# Side-chain changes in a minibinder against a Pseudoalteromonas tRNA 2-thiouridine-synthesizing protein

## The target surface

The binder covered the C-terminal strand of the tRNA 2-thiouridine-synthesizing protein from Pseudoalteromonas, together with the helices and loops beside it. All structures and binding outcomes described here were computed, and none came from an assay.

Target sequence: MNTVHMLSKPYSYYSTIQLDKLIASNDALLLIGDACYDHASYMGLSDKCYMLESCATARAISVDTGINLISDIEWVALVDNAKKSITW

Starting minibinder, 90 residues: GKVRTEIEILRAIRRGGEIPYSLRLMVFEEDGEEPIDFIEMTIKASTPEELIEAFEEFLEKLSPENAEMFARLFGFKSVEELIEAVRRAQ

Co-folded model of the target and the binder:
């Protein structure tokens, strides 16, 4: 909708950036790559948290609550529907 | 260690309407030739000016304190210095 944030690194990688002050709770947060391992930590940053299904499958990650798995096609749609996207 | 930040404005190729522009803030070690990190903002825009306006809007949504922290994390003395560097990059 407004901003999509794409995060690819473990949560600790961003510890010095203070993501909680740079990502609004109503922004969308998309976890890809190794960020997917830390989904529990990332969930506190946004009410709208997504994970790329192919990344979750490749890593044998199961998510139970609060995170929406999306396909590559849904990823394209998420970015296309947003006014801005930020890759961290 | 000492770092330096370079700024790029890139036009992405797209079909069906508005062309995305990307703003990259690329962090290097002082003498490095490859970035050690970057942040990239992509926005639907008709001009680089619209991208810069969107970046300013992003900073304005932060509290003034957080905006200054963002600028300093990337090696700028102030939000104003960061914005001027982005304007010069187009």
């Amino acid at each position: 909708m407004n901003t999509v944030h794409m995060l690819s690194k473990p949560y600790s990688y961003y510890s010095t950036i203070q993501l909680d002050k740079l990502i609004a709770s109503n922004d969308a947060l998309l976890l890809i790559g190794d960020a997917c391992y830390d989904h529990a930590s990332y969930m506190g940053l946004s009410d709208k948290c997504y994970m790329l299904e192919s990344c979750a499958t490749a890593r044998a990650i199961s998510v139970d609550t609060g995170i929406n798995l999306i396909s590559d096609i849904e990823w394209v749609a998420l970015v296309d529907n947003a006014k801005k996207s930020i890759t961290w | 260690g000492k770092v330096r930040t370079e700024i790029e404005i890139l036009r992405a190729i797209r079909r069906g309407g508005e062309i995305p522009y990307s703003l990259r803030l690329m962090v290097f070690e002082e003498d490095g030739e490859e970035p050690i990190d970057f942040i990239e903002m992509t926005i639907k825009a008709s001009t680089p000016e619209e991208l810069i306006e969107a970046f300013e809007e992003f900073l304005e949504k932060l509290s003034p304190e957080n905006a200054e922290m963002f600028a300093r994390l990337f090696g700028f003395k102030s939000v104003e210095e960061l914005i001027e560097a982005v304007r010069r990059a187009q």

In the starting model, binder strand 3 paired with the target strand that runs from K84 to T87, and also reached target D80 and W88. Binder helix 1 lay against target I86, while helix 2 covered target I17, Q18, K21 and L22. Each step made one mutation in the current lead, the best design up to that point, and was judged against it.

## The paired strand and the helices beside it

In step 1, the T42W variant's predicted grip on the target was no tighter or looser than before. Position 42, in binder strand 3, formed a main-chain hydrogen bond with target S85 as either threonine or tryptophan. That bond uses no side-chain atoms, which may explain why the extra bulk was tolerated. The starting design remained the current lead.

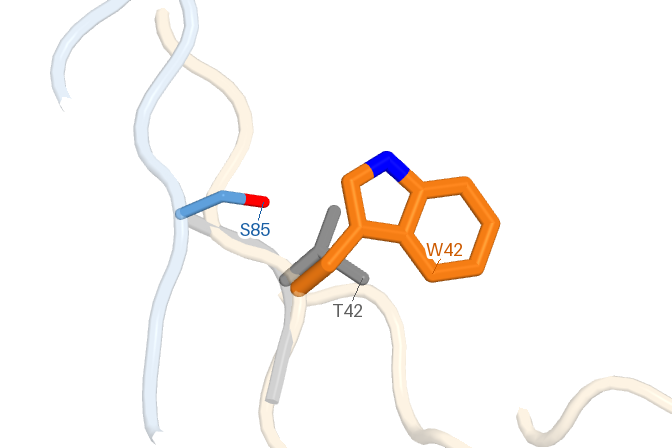
Binder mutation T42W beside target S85, with the old side chain in gray, the new one in orange and the target in blue. Here and below, any dashes link polar atoms that lie close in one sampled model; the text counts only contacts that most of the models share.

In step 2, F70E was predicted to be detrimental to binding and was dropped. The phenylalanine, in binder helix 2, had rested against target L22. The variant could not be placed reliably on the target, so its contacts were unknown, but burying a carboxylate against a leucine would plausibly be costly.

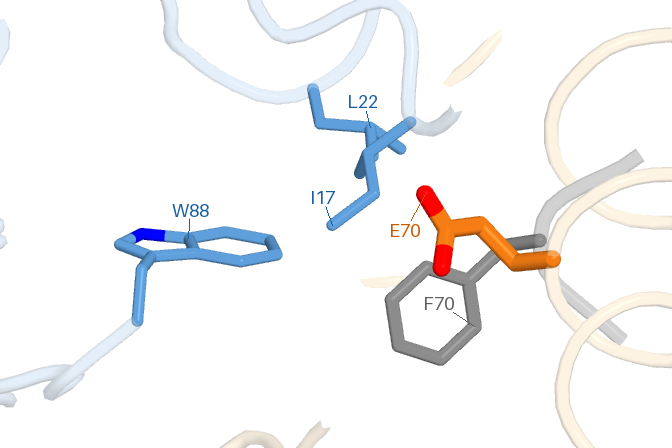
F70E, overlaid on the earlier design's pose, with target I17, L22 and W88.

Step 3 assessed L73I, and the computed verdict was inconsequential. Leucine in binder helix 2 had packed against target I17, whereas isoleucine only grazed target T16. The exact fit there seemed to matter little, and leucine was retained.

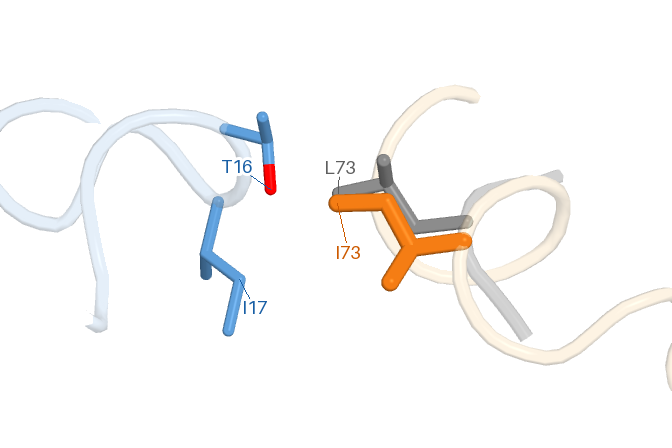
L73I with target T16 and I17.

In this binder, E57Q (step 4) did not alter predicted binding and was not kept. Neither glutamate nor glutamine at this helix 1 position made a lasting contact with the target. Contacts appeared elsewhere, including a salt bridge from binder K61 to target D27, without evident benefit.

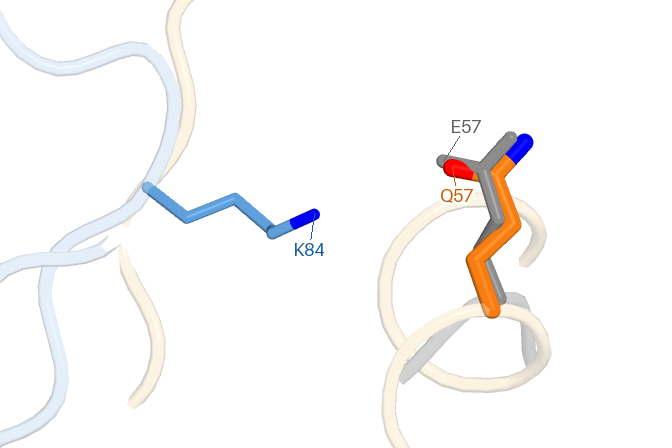
E57Q with target K84.

Modelled binding strength for the F58W variant, in step 5, was higher than for the current lead, which it replaced. Phenylalanine in binder helix 1 had touched only target I86. The larger indole also reached target K84 and W88, and probably helped by covering more nonpolar surface. Binder N66 gained a hydrogen bond to the backbone of target K21, and binder M69 met target L22, but both contacts had also appeared in the neutral steps 1 and 4.

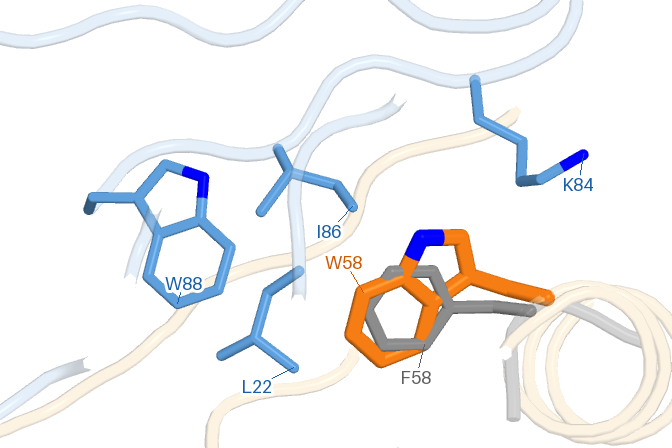
F58W with target L22, K84, I86 and W88.

## The strand pairing and its flanks

In step 6, the E40S variant was predicted to hold the target about as tightly as before, and glutamate stayed. Both residues linked binder strand 3 to target T87 through the main chain, so the length and charge of the side chain appeared dispensable.

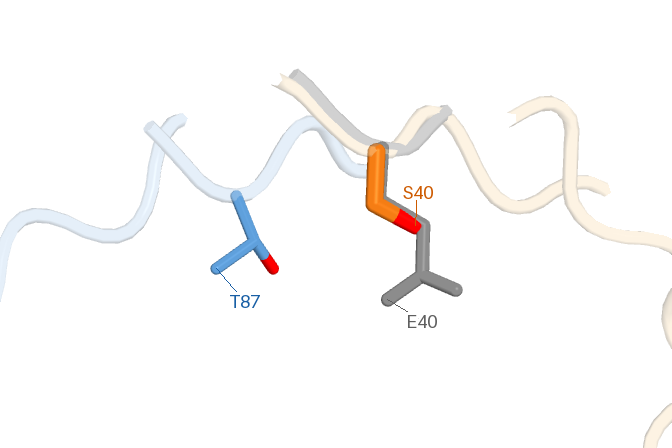
E40S with target T87.

In step 7, P20Y was predicted to be beneficial relative to the current lead and was carried forward with F58W. Proline in binder strand 2 had made no stable target contact, whereas tyrosine hydrogen-bonded to target D80. Its long reach and hydroxyl donor suit an acidic partner, and removing a proline may also have favored the strand. Binder D37 regained the hydrogen bond and packing with target Y13 seen in the starting design.

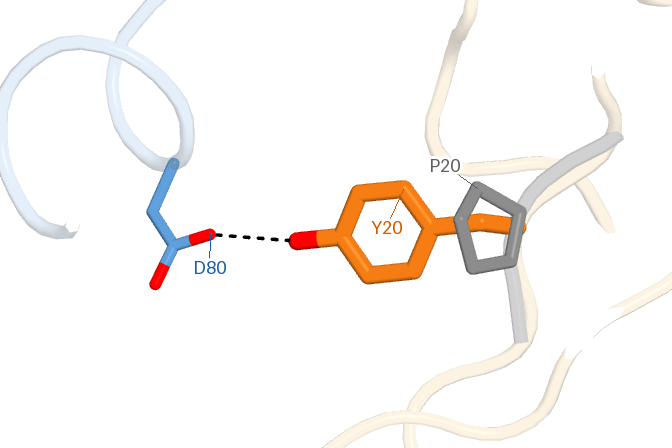
P20Y with target D80.

Step 8 evaluated L73V, which was computed to be inconsequential and was set aside. Valine preserved the leucine's contact with target I17, while binder M69 shifted from target Q18 toward I17. Binder E57 lost a salt bridge that it had by then formed with target K83, and binder W58 lost contact with target K84, at no apparent net cost.

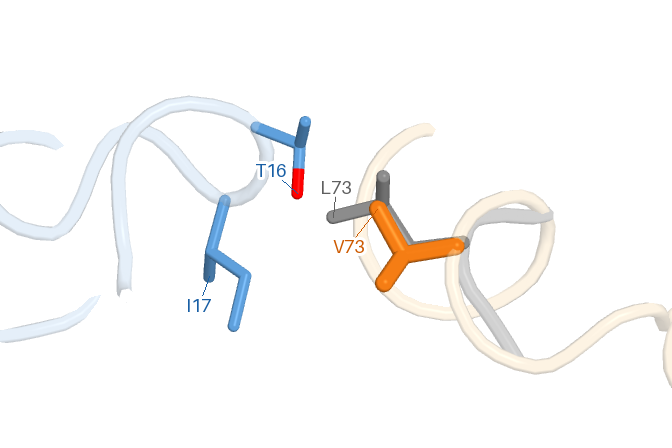
L73V with target T16 and I17.

In this binder, T42N (step 9) reduced predicted binding and was rejected. The main-chain bond to target S85 persisted, so the local contacts did not explain the decline, although a salt bridge between binder E57 and target K84 was lost. Asparagine favors strand geometry less than threonine or tryptophan does, a possible reason that fits both mutations at this position.

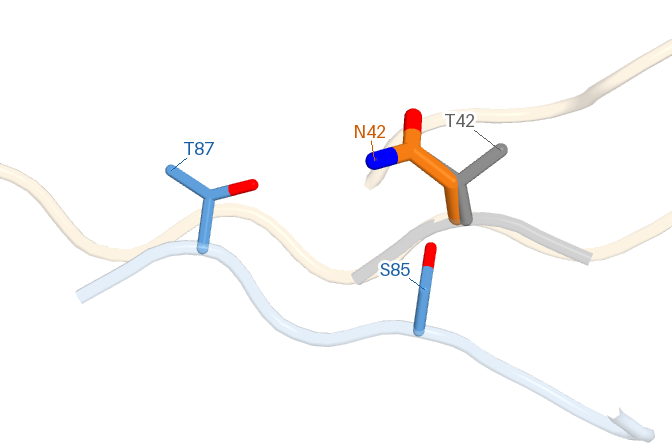
T42N with target S85 and T87.

## The target's helical patch and adjoining strand

Computed binding strength for the N66Q variant, in step 10, was far lower than for the current lead, so asparagine was kept. In binder helix 2, it had both packed against target K21 and hydrogen-bonded to its backbone. Glutamine retained only the packing, probably because its extra methylene put the amide out of position. Binder E57 also lost its salt bridges to target K83 and K84, and binder D37 its packing on target Y13, while binder I39 gained contact with target I86. The penalty may therefore have reflected a wider shift in the interface.

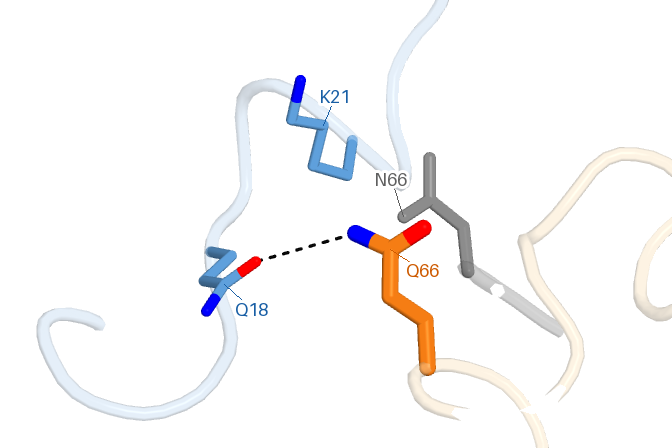
N66Q with target Q18 and K21.

In step 11, the E40A variant's modelled grip was essentially unchanged, and the current lead stood. Alanine maintained the backbone pairing with target T87, although the salt bridge from binder E57 to target K83 disappeared. As with serine, the result suggested that this position contributed mainly through its backbone.

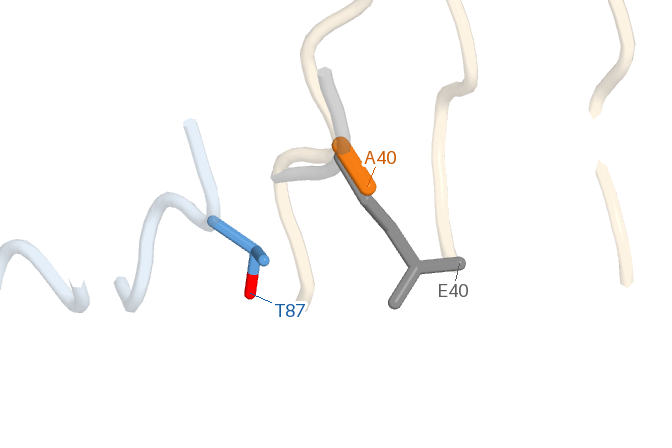
E40A with target T87.

In step 12, W58Y was predicted to be neutral for binding, and tryptophan remained. Tyrosine still lay against target K84 and I86, but exchanged the contact with target W88 for a hydrogen bond to the backbone of target L22. Binder E57 also gained packing against target K84. These additions may have compensated for the smaller ring.

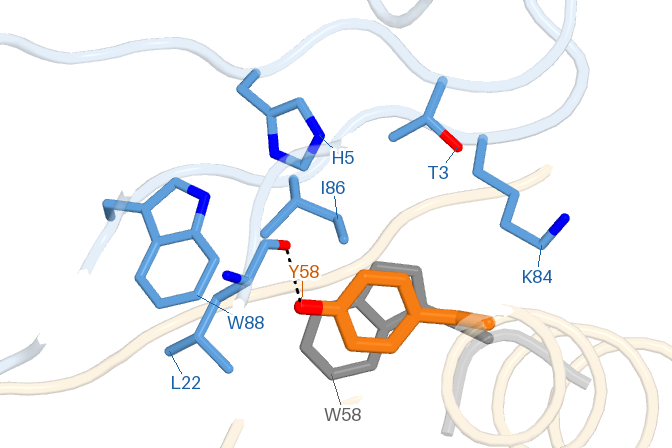
W58Y with target T3, H5, L22, K84, I86 and W88.

## The target's C-terminal segment

Step 13 examined K44R, and the predicted effect was inconsequential. Lysine in binder strand 3 had leaned on target D80 and hydrogen-bonded to its backbone, whereas arginine formed a salt bridge with its carboxylate. The two ways of engaging the aspartate seemed comparable, and lysine was retained.

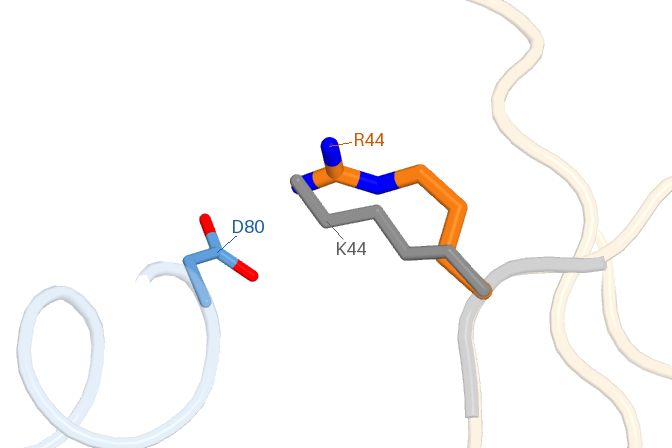
K44R with target D80.

In this binder, I39M (step 14) greatly boosted predicted binding, and it joined F58W and P20Y in the current lead. Isoleucine in binder strand 3 had contacted target W88 alone, while methionine lay against both I86 and W88. Its longer, unbranched and flexible side chain probably fitted this hydrophobic surface more closely. The gain came even though binder D37 lost its contacts with target Y13, suggesting that they were not essential.

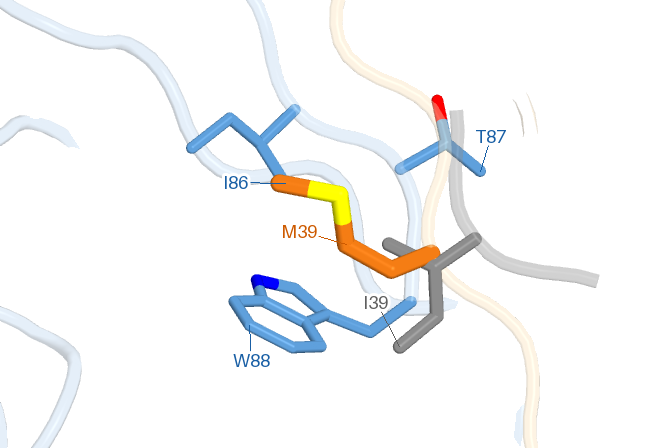
I39M with target I86, T87 and W88.

Expected binding strength for the R15K variant, in step 15, was level with the current lead, which was left unchanged. Neither residue at this position in binder strand 1 engaged the target consistently, and the exchange preserved the positive charge.

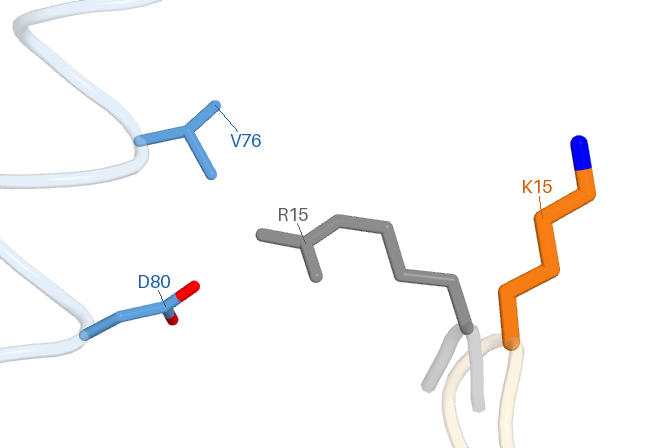
R15K with target V76 and D80.

In step 16, the F38L variant's computed hold on the target was neither firmer nor weaker than before. Phenylalanine in binder strand 3 had rested on target T87, whereas leucine only brushed T87 and W88. The ring's contact apparently added little, and the mutation was not adopted.

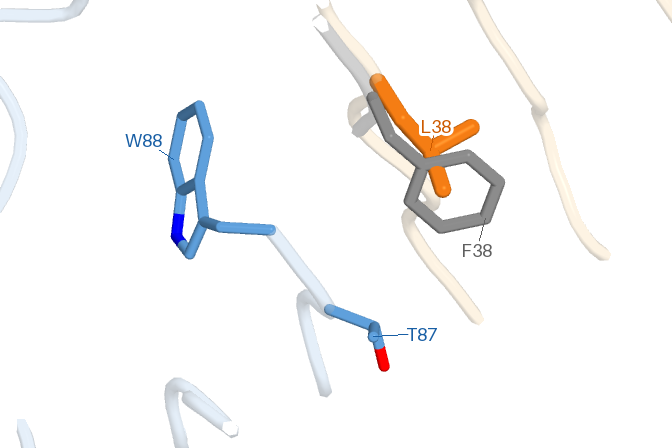
F38L with target T87 and W88.

In step 17, M41L was predicted to be neutral relative to the current lead and was not kept. Leucine, like methionine at this strand 3 position, packed against target K84 and I86. A hydrophobic side chain of similar size seemed sufficient to cover that surface.

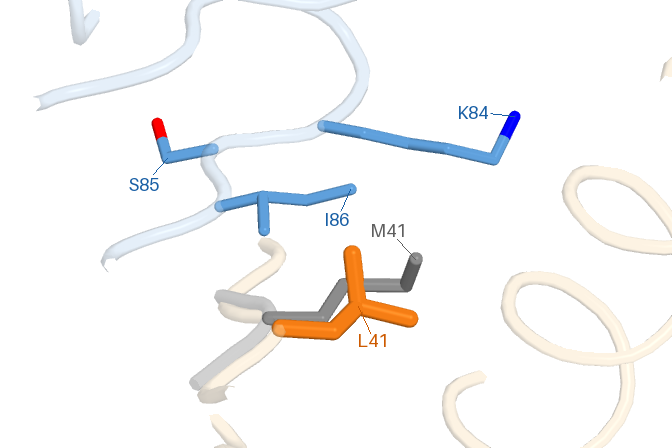
M41L with target K84, S85 and I86.

## The whole interface

The best design overall was P20Y+I39M+F58W. It was predicted to bind far better than the starting design, and its interface was modelled with confidence.

Final sequence: GKVRTEIEILRAIRRGGEIYYSLRLMVFEEDGEEPIDFMEMTIKASTPEELIEAFEEWLEKLSPENAEMFARLFGFKSVEELIEAVRRAQ

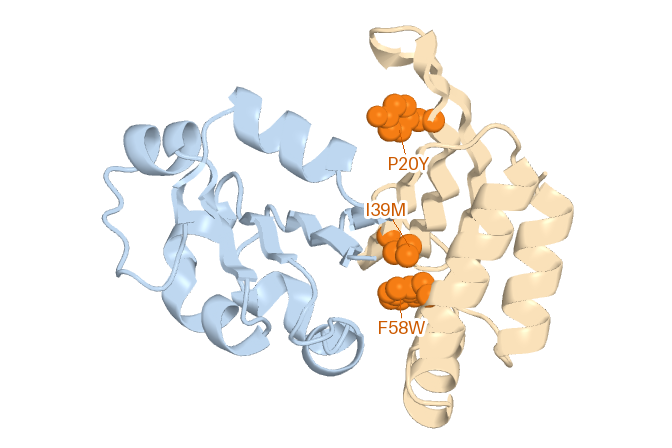
The final complex, with the target in pale blue, the binder in pale orange and the side chains that differ from the start as orange spheres.

The predictions favored a binder that paired a strand with target S85 and T87 and covered the nonpolar surface of target I86, W88 and the K84 side chain. Binder positions 40 and 42 supplied the pairing through their backbones. Position 40 accepted glutamate, serine or alanine, while position 42 fared better with threonine or tryptophan than with asparagine. The preferred cover came from methionine at binder position 39, tryptophan or tyrosine at 58, and methionine or leucine at 41.

Around this core, the models favored binder Y20 as a hydrogen-bond donor to target D80, with either lysine or arginine at 44. On the helical side, they favored the short amide of binder N66 against the backbone of target K21, and the hydrophobic ring of binder F70 against target L22 and W88. Binder position 73 accepted leucine, isoleucine or valine, and positions 15, 38 and 57 tolerated the conservative mutations tried. The changes to avoid, according to the predictions, were a negative charge at binder position 70, asparagine at 42 and, especially, a longer amide at 66.